The target is a 6-phosphogluconate dehydrogenase NADP-binding domain-containing protein from Sclerotiniaceae.

Target sequence: MSPLATVGIISIGEMGMGVAKLLIAHNYRVVTNIEGRSQDTHDRAQKSKIEPLPTDASLISQSDYILSIVPPRDALSLATRITTAFNSLSPPKSSPLYYLDLNAIAPATARSVASHISTTSPSIKFIDGGIIGGAPKLKNDTTTPNTTASIDPDL

Starting minibinder sequence: MKVRLYQRGNTIVFEADDPDAPYIDRILEAIAGLDPSAADVSFEEFRRLAYADPAEALRRYPARGER

Folding the sequences together gives this model.
Amino acid sequence: MSPLATVGIISIGEMGMGVAKLLIAHNYRVVTNIEGRSQDTHDRAQKSKIEPLPTDASLISQSDYILSIVPPRDALSLATRITTAFNSLSPPKSSPLYYLDLNAIAPATARSVASHISTTSPSIKFIDGGIIGGAPKLKNDTTTPNTTASIDPDL
Amino acid sequence: MKVRLYQRGNTIVFEADDPDAPYIDRILEAIAGLDPSAADVSFEEFRRLAYADPAEALRRYPARGER
């Protein structure tokens, strides 16, 4: 069964792992770039069926969405990594890329990220948001969904 | 602009409620099927609260019907 879309996530710490597992359970393909990261990180990805890709360029070329889930101090530097790799694609990416900043960062930092993307890679569709609280978890204490559901949403 | 909230257990995912973007595809697919709600608070005000006092944001906007 084909995935609904491909979602790149950086990074796959506790929050990123929680989001990744939910997406995979709902028939999304989740990819990341963990080149140079620990074996423990690679083992976590494999266990959760997150696909490592070798470069940021390969991550971007294969992704419909990029989710930024990093420590607040890394939000702008990640945006710079992504715009650099996006602009390096040859040929240019033919389909839209959505970049979701899901970091609970200061308003000024969020404006800097948005400004950077709009000036450096204006074709990227920027979505400004955030996540707070604990890492989200699959609902495993409910055997039947309480909303209108198909087999895919029940996972 | 208002904020859209996706509330799951003790987790809030939030985004700007932009009517000119296909937000439903982006957010629902990315966050795995939670039904979002628009909160009666601006995106900027929610972001300030989430940054300055995330525990208070979680208390003020508890998940409904979610564990």

All structures are computer models, and the binding effects are predicted from them, not measured.

If the binder carried Phe14Trp, Ala16Arg, Phe43Glu and Glu66Phe, would its predicted binding get stronger?

Result: No, it would weaken, so the starting design stays. Phe43, in the binder's second helix, rests against target Asp128 and Gly129. Glutamate there brings two negative charges together, a likely penalty. Binder Arg47 also loses hydrogen bonds to the target backbone.

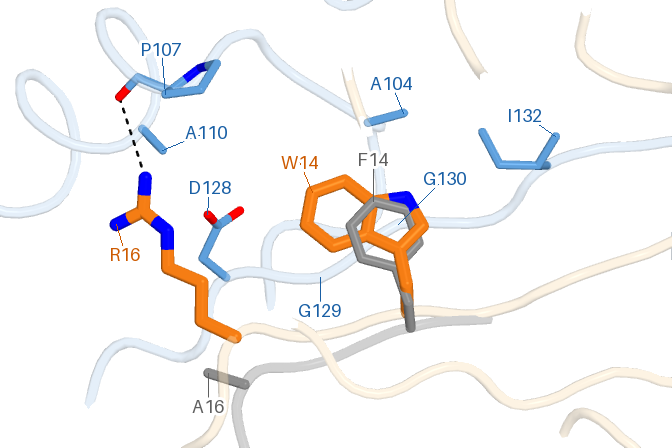
Phe14Trp and Ala16Arg near target Asp128, Gly129 and Gly130, with old side chains gray, new ones orange and target residues blue. Dashes in these pictures mark polar contacts in a single prediction; the text follows the consensus of the predictions, so the two can differ.

Is the design with Glu15Leu and Asp20Gln predicted to improve on the start?

Result: Yes, and both substitutions carry forward. Glu15, on the binder's second strand, only grazes the target, whereas leucine packs against target Ile127. This hydrophobic pairing plausibly helps, since loop position 20 makes no lasting contact either way.

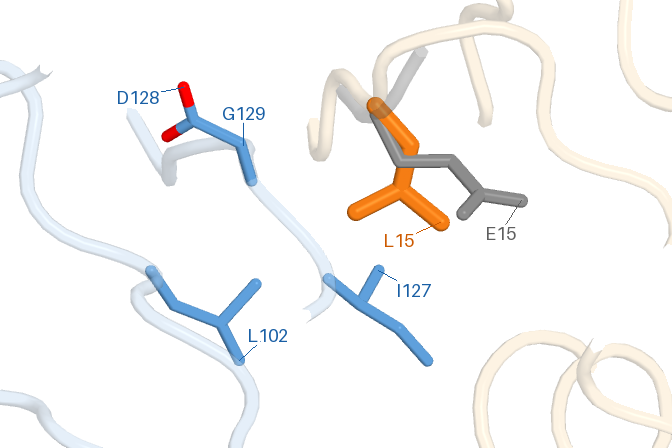
Glu15Leu beside target Ile127, Asp128 and Gly129.

Is the effect of Leu15Gly, Ala21Leu, Arg47Lys and Leu58Tyr on predicted affinity positive, negative or null?

Result: Negative. Binder positions 15, 21 and 58 lose their packing against target Ile127, Tyr98 and Ile132, respectively. Lys47, in the second helix, preserves the salt bridge to target Asp128 but lacks arginine's hydrogen bonds to the backbone of Asn103 and Ile105. Any of these losses could matter.

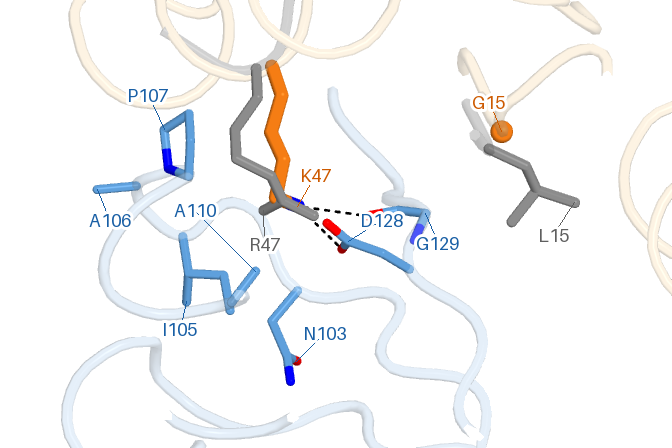
Arg47Lys and Leu15Gly with target Asn103, Ile105 and Asp128.

Do Phe14Met and Ala50Arg make a weaker or stronger partner?

Result: Much weaker, by prediction, with no reliable bound arrangement. Beforehand, binder Phe14 lies across target Gly129 and Gly130, and Ala50 meets target Ile132. Losing the flat ring or crowding a hydrophobic contact with arginine may be responsible.

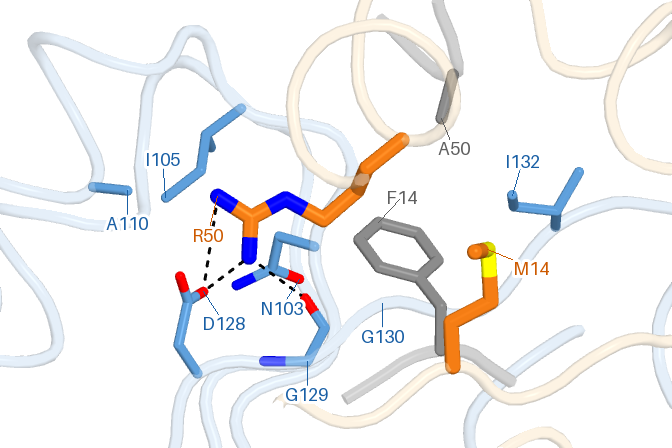
Ala50Arg and Phe14Met with target Gly129, Gly130 and Ile132.

What do Leu15Asp and Tyr51Thr do to predicted affinity?

Result: They lower it sharply, and the binder cannot be placed with confidence. Aspartate puts charge where leucine meets target Ile127, while threonine probably lacks tyrosine's reach from the second helix to target Ile105 and Ala106.

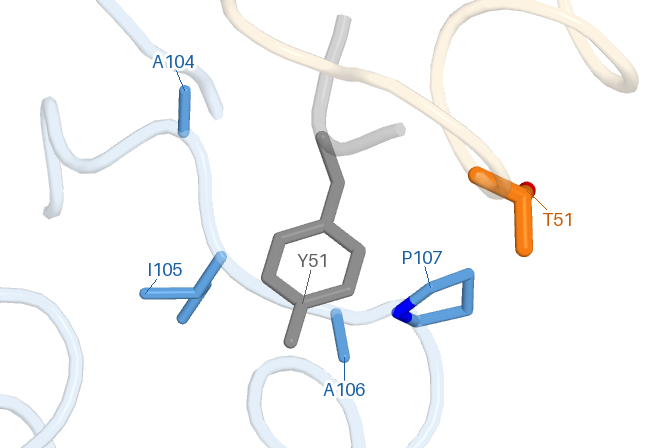
Tyr51Thr laid onto the earlier design's pose, near target Ile105 and Ala106.

Would Ile31Arg and Ala50Lys strengthen modelled binding?

Result: No, it would weaken greatly, leaving the binder's position uncertain. Ile31, in the binder's first helix, sits against target Val19 and Leu23, and Ala50 against target Ile132. Both hydrophobic sites seem poorly suited to long, charged side chains.

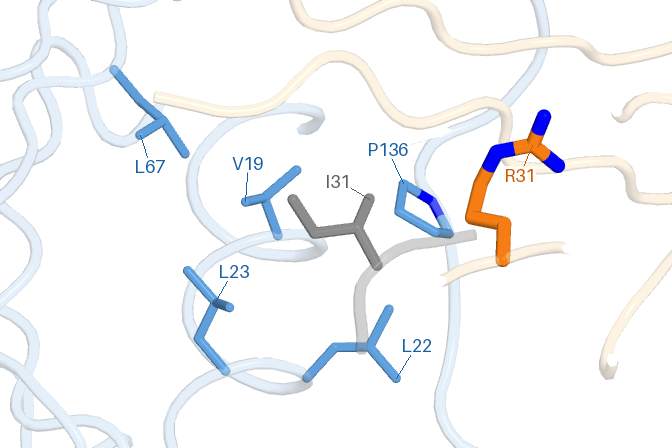
Ile31Arg laid onto the earlier design's pose, near target Val19, Leu22 and Leu23.

Are Ala16Arg and Ile27Ala predicted to improve on the best design so far?

Result: Yes, an improvement, and both are kept. Arg16 retains the strand's backbone hydrogen bond with target Asp128 and adds a salt bridge to it. In the first helix, Ala27 gives up target Leu23 and Tyr65, but its backbone gains a hydrogen bond to Tyr28. Ala16Arg also appears in the first design, without that bridge, so its value may depend on context.

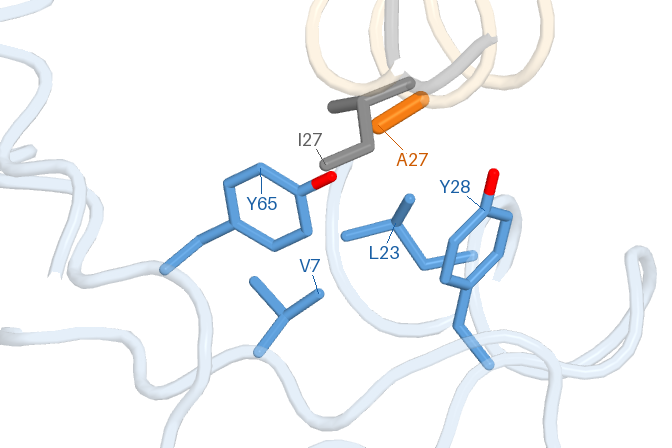
Ile27Ala among target Leu23, Tyr28 and Tyr65.

Is the computed effect of Ile12Phe, Ala27Ile, Leu34Arg and Phe43Ile on affinity positive, negative or null?

Result: Positive, and all four carry forward. Restored Ile27 again reaches target Leu23 and Tyr65, and Phe12 keeps the strand's backbone bond and packing with target Ile132. Binder Arg34 makes no stable contact, and Ile43 merely brushes target Asp128. Elsewhere, binder Glu44 gains a salt bridge to target Arg111. No single substitution can take the credit.

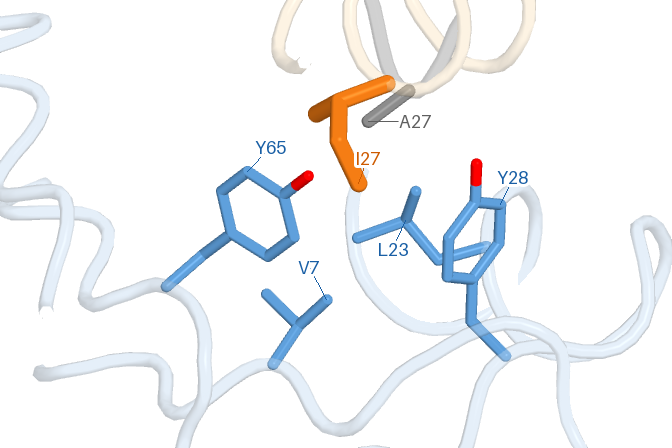
Ala27Ile among target Leu23, Tyr28 and Tyr65.

Is the design with Phe12Tyr and Arg47Lys a weaker or stronger partner?

Result: Weaker, the prediction suggests. Binder Tyr12 holds the backbone bond with target Ile132 but stops packing against it. Lys47 still pairs with target Asp128 yet loses the hydrogen bonds to Asn103 and Gly129, perhaps because one amino group cannot reach as many partners as arginine's broad guanidinium.

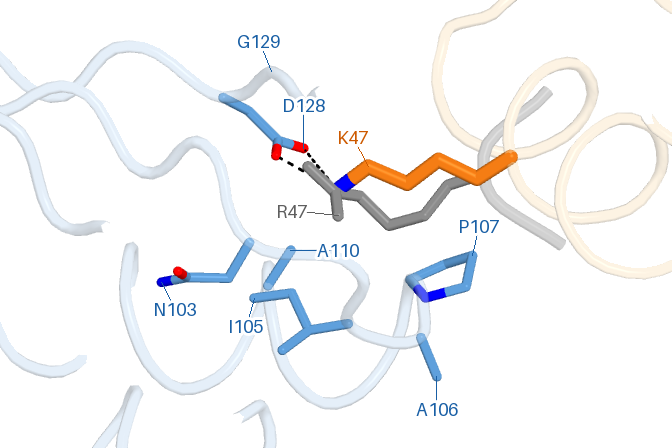
Arg47Lys with target Asn103, Asp128 and Gly129.

What do Glu44Asp and Arg47Lys do to expected affinity?

Result: They lower it. Asp44, in the binder's second helix, preserves glutamate's contacts with target Pro107 and Arg111. Lys47 again sheds hydrogen bonds and packing, which suggests that positive charge alone is insufficient there.

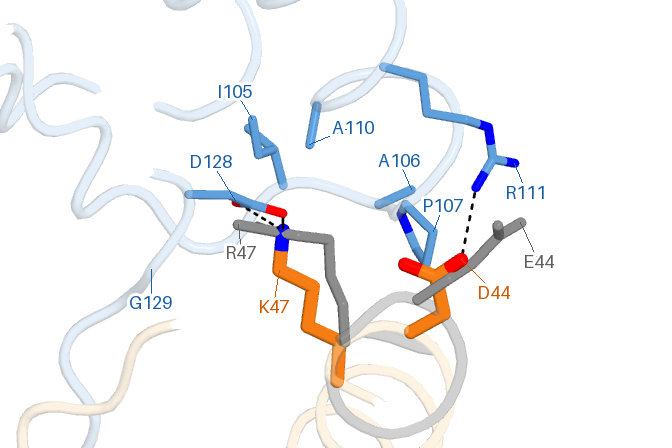
Arg47Lys and Glu44Asp near target Pro107, Arg111 and Asp128.

If the binder carried Ile27Leu and Arg48Ala, would predicted binding get stronger?

Result: No, it would weaken substantially. Binder Leu27 loses target Leu23, though it keeps Tyr65 and Tyr28 and hydrogen-bonds to the latter. Ala48, in the second helix, settles against target Pro107, which arginine only skims. These modest changes do not explain so large a drop.

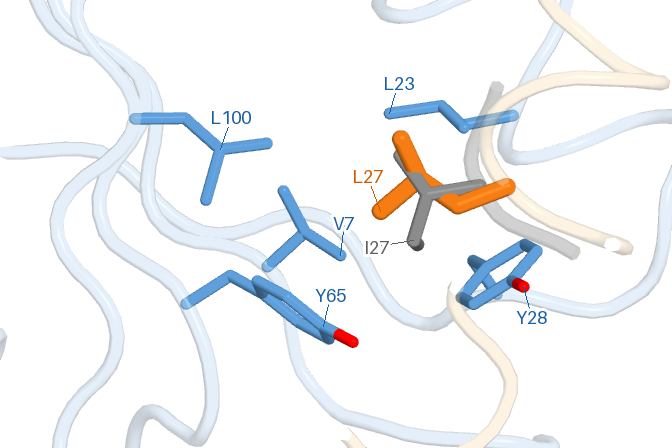
Ile27Leu beside target Leu23, Tyr28 and Tyr65.

Are Arg26Ile and Ile27Met predicted to beat the best design so far?

Result: No, they are a step backward. In the binder's first helix, Ile26 loses arginine's packing against target Leu4, while Met27 trades target Leu23 for Val7 and a backbone hydrogen bond to Tyr28. The lost contacts may outweigh the new ones.

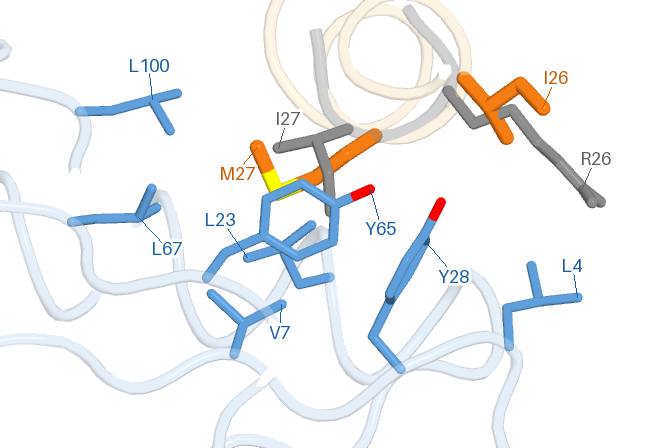
Ile27Met and Arg26Ile with target Leu4, Val7, Leu23 and Tyr28.

Do Arg26Lys, Glu44Leu, Arg47Met and Arg48Glu have a positive, negative or null effect on modelled affinity?

Result: Strongly negative. Uncharged Leu44 and Met47 cannot form the binder's salt bridges to target Arg111 and Asp128, and arginine's hydrogen bonds vanish too. Lys26 leaves target Leu4, and Glu48 finds no steady partner. Dismantling the second helix's polar network is a likely cause.

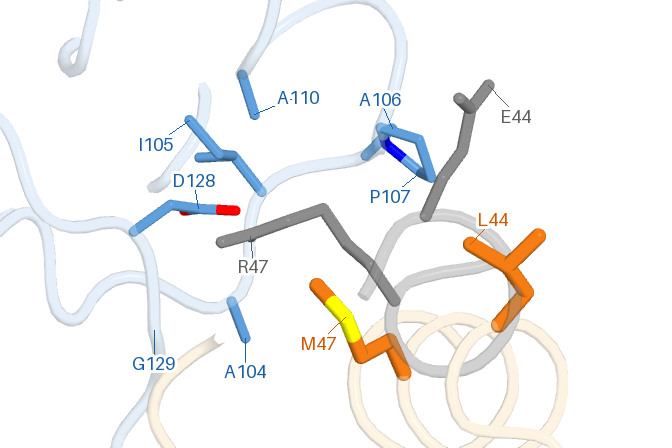
Arg47Met and Glu44Leu near target Ile105, Pro107 and Asp128.

Do Ala21His and Arg47Tyr give a weaker or stronger partner?

Result: Far weaker, as computed. The binder's loop position 21 has no lasting contact before or after. Tyr47 keeps none of arginine's interactions, and binder Glu44 parts from target Pro107 and Arg111, so position 47 is the likelier cause.

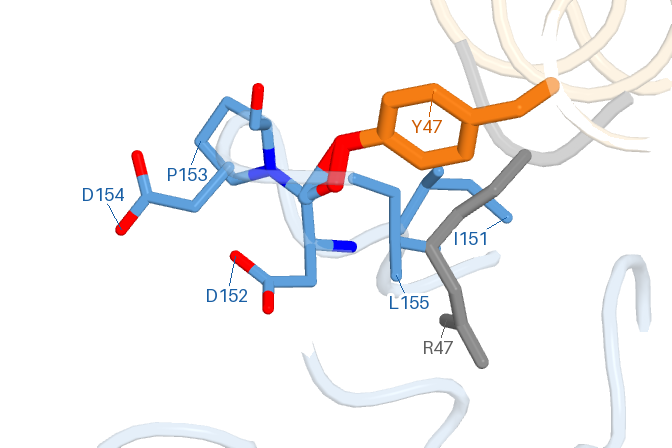
Arg47Tyr, with the old binder laid onto the new pose and target Ile151 through Leu155 drawn.

What do Leu15Tyr and Arg48Phe do to predicted affinity?

Result: They reduce it. Binder Tyr15 loses leucine's contact with target Ile127, possibly because the ring fits poorly. Binder Phe48 gains packing against target Pro107, apparently without compensating.

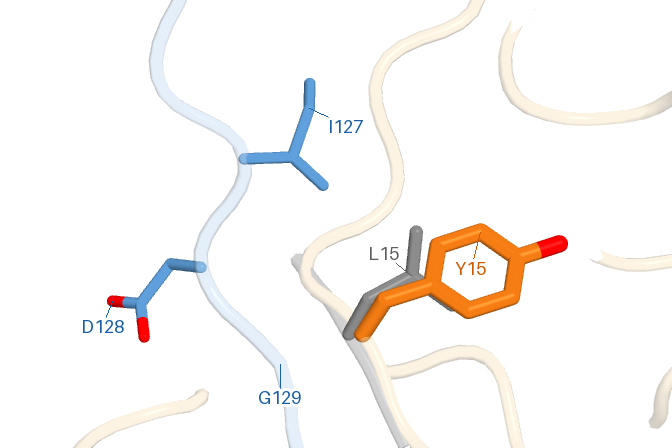
Leu15Tyr beside target Ile127, Asp128 and Gly129.

Would Ile31Ala and Arg47Gln make computed binding stronger?

Result: No, much weaker. Binder Ala31 seems too short to replace isoleucine against target Val19 and Leu23. Gln47 finds target Ala104 and Ile132 but loses arginine's network, including the salt bridge to Asp128.

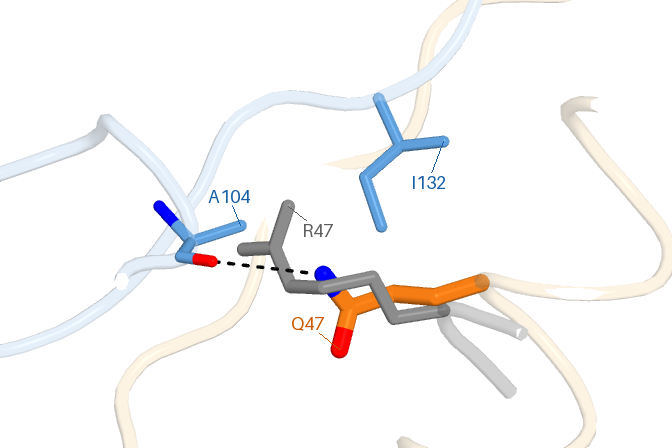
Arg47Gln near target Ala104 and Ile132, with the old binder laid onto the new pose.

The best design overall carries Ile12Phe, Glu15Leu, Ala16Arg, Asp20Gln, Leu34Arg and Phe43Ile. It is predicted to bind far better than the start, through a confidently modelled interface.

Final sequence: MKVRLYQRGNTFVFLRDDPQAPYIDRILEAIAGRDPSAADVSIEEFRRLAYADPAEALRRYPARGER

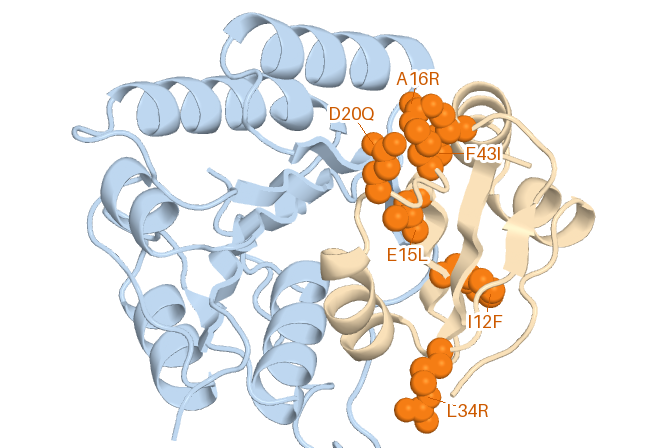
The final complex, with the target pale blue, the binder pale orange and side chains that differ from the start as orange spheres.

What, then, does this target want from a binder? The predictions favor a strand, with its preceding loop, that hydrogen-bonds along the target backbone from Asp128 to Gly134. On that strand, they favor hydrophobic Phe12 against target Ile132, flat Phe14 over the target's glycines, Leu15 against target Ile127 and positive Arg16 beside target Asp128.

In the binder's second helix, they favor Arg47, which combines a salt bridge to target Asp128 with packing and hydrogen bonds to the target backbone. Every design replacing it fares worse, although none changes it alone. An acidic residue at 44 complements target Arg111, and aromatic Tyr51 covers target Ile105 and Ala106. In the first helix, isoleucines at 27 and 31 suit the hydrophobic patch around target Leu23.

With the caution that these substitutions come in groups, the predictions argue against acidic residues at binder positions 15 and 43, long positive side chains at 31 and 50, and assuming that near relatives, such as lysine at 47 or leucine at 27, are safe replacements.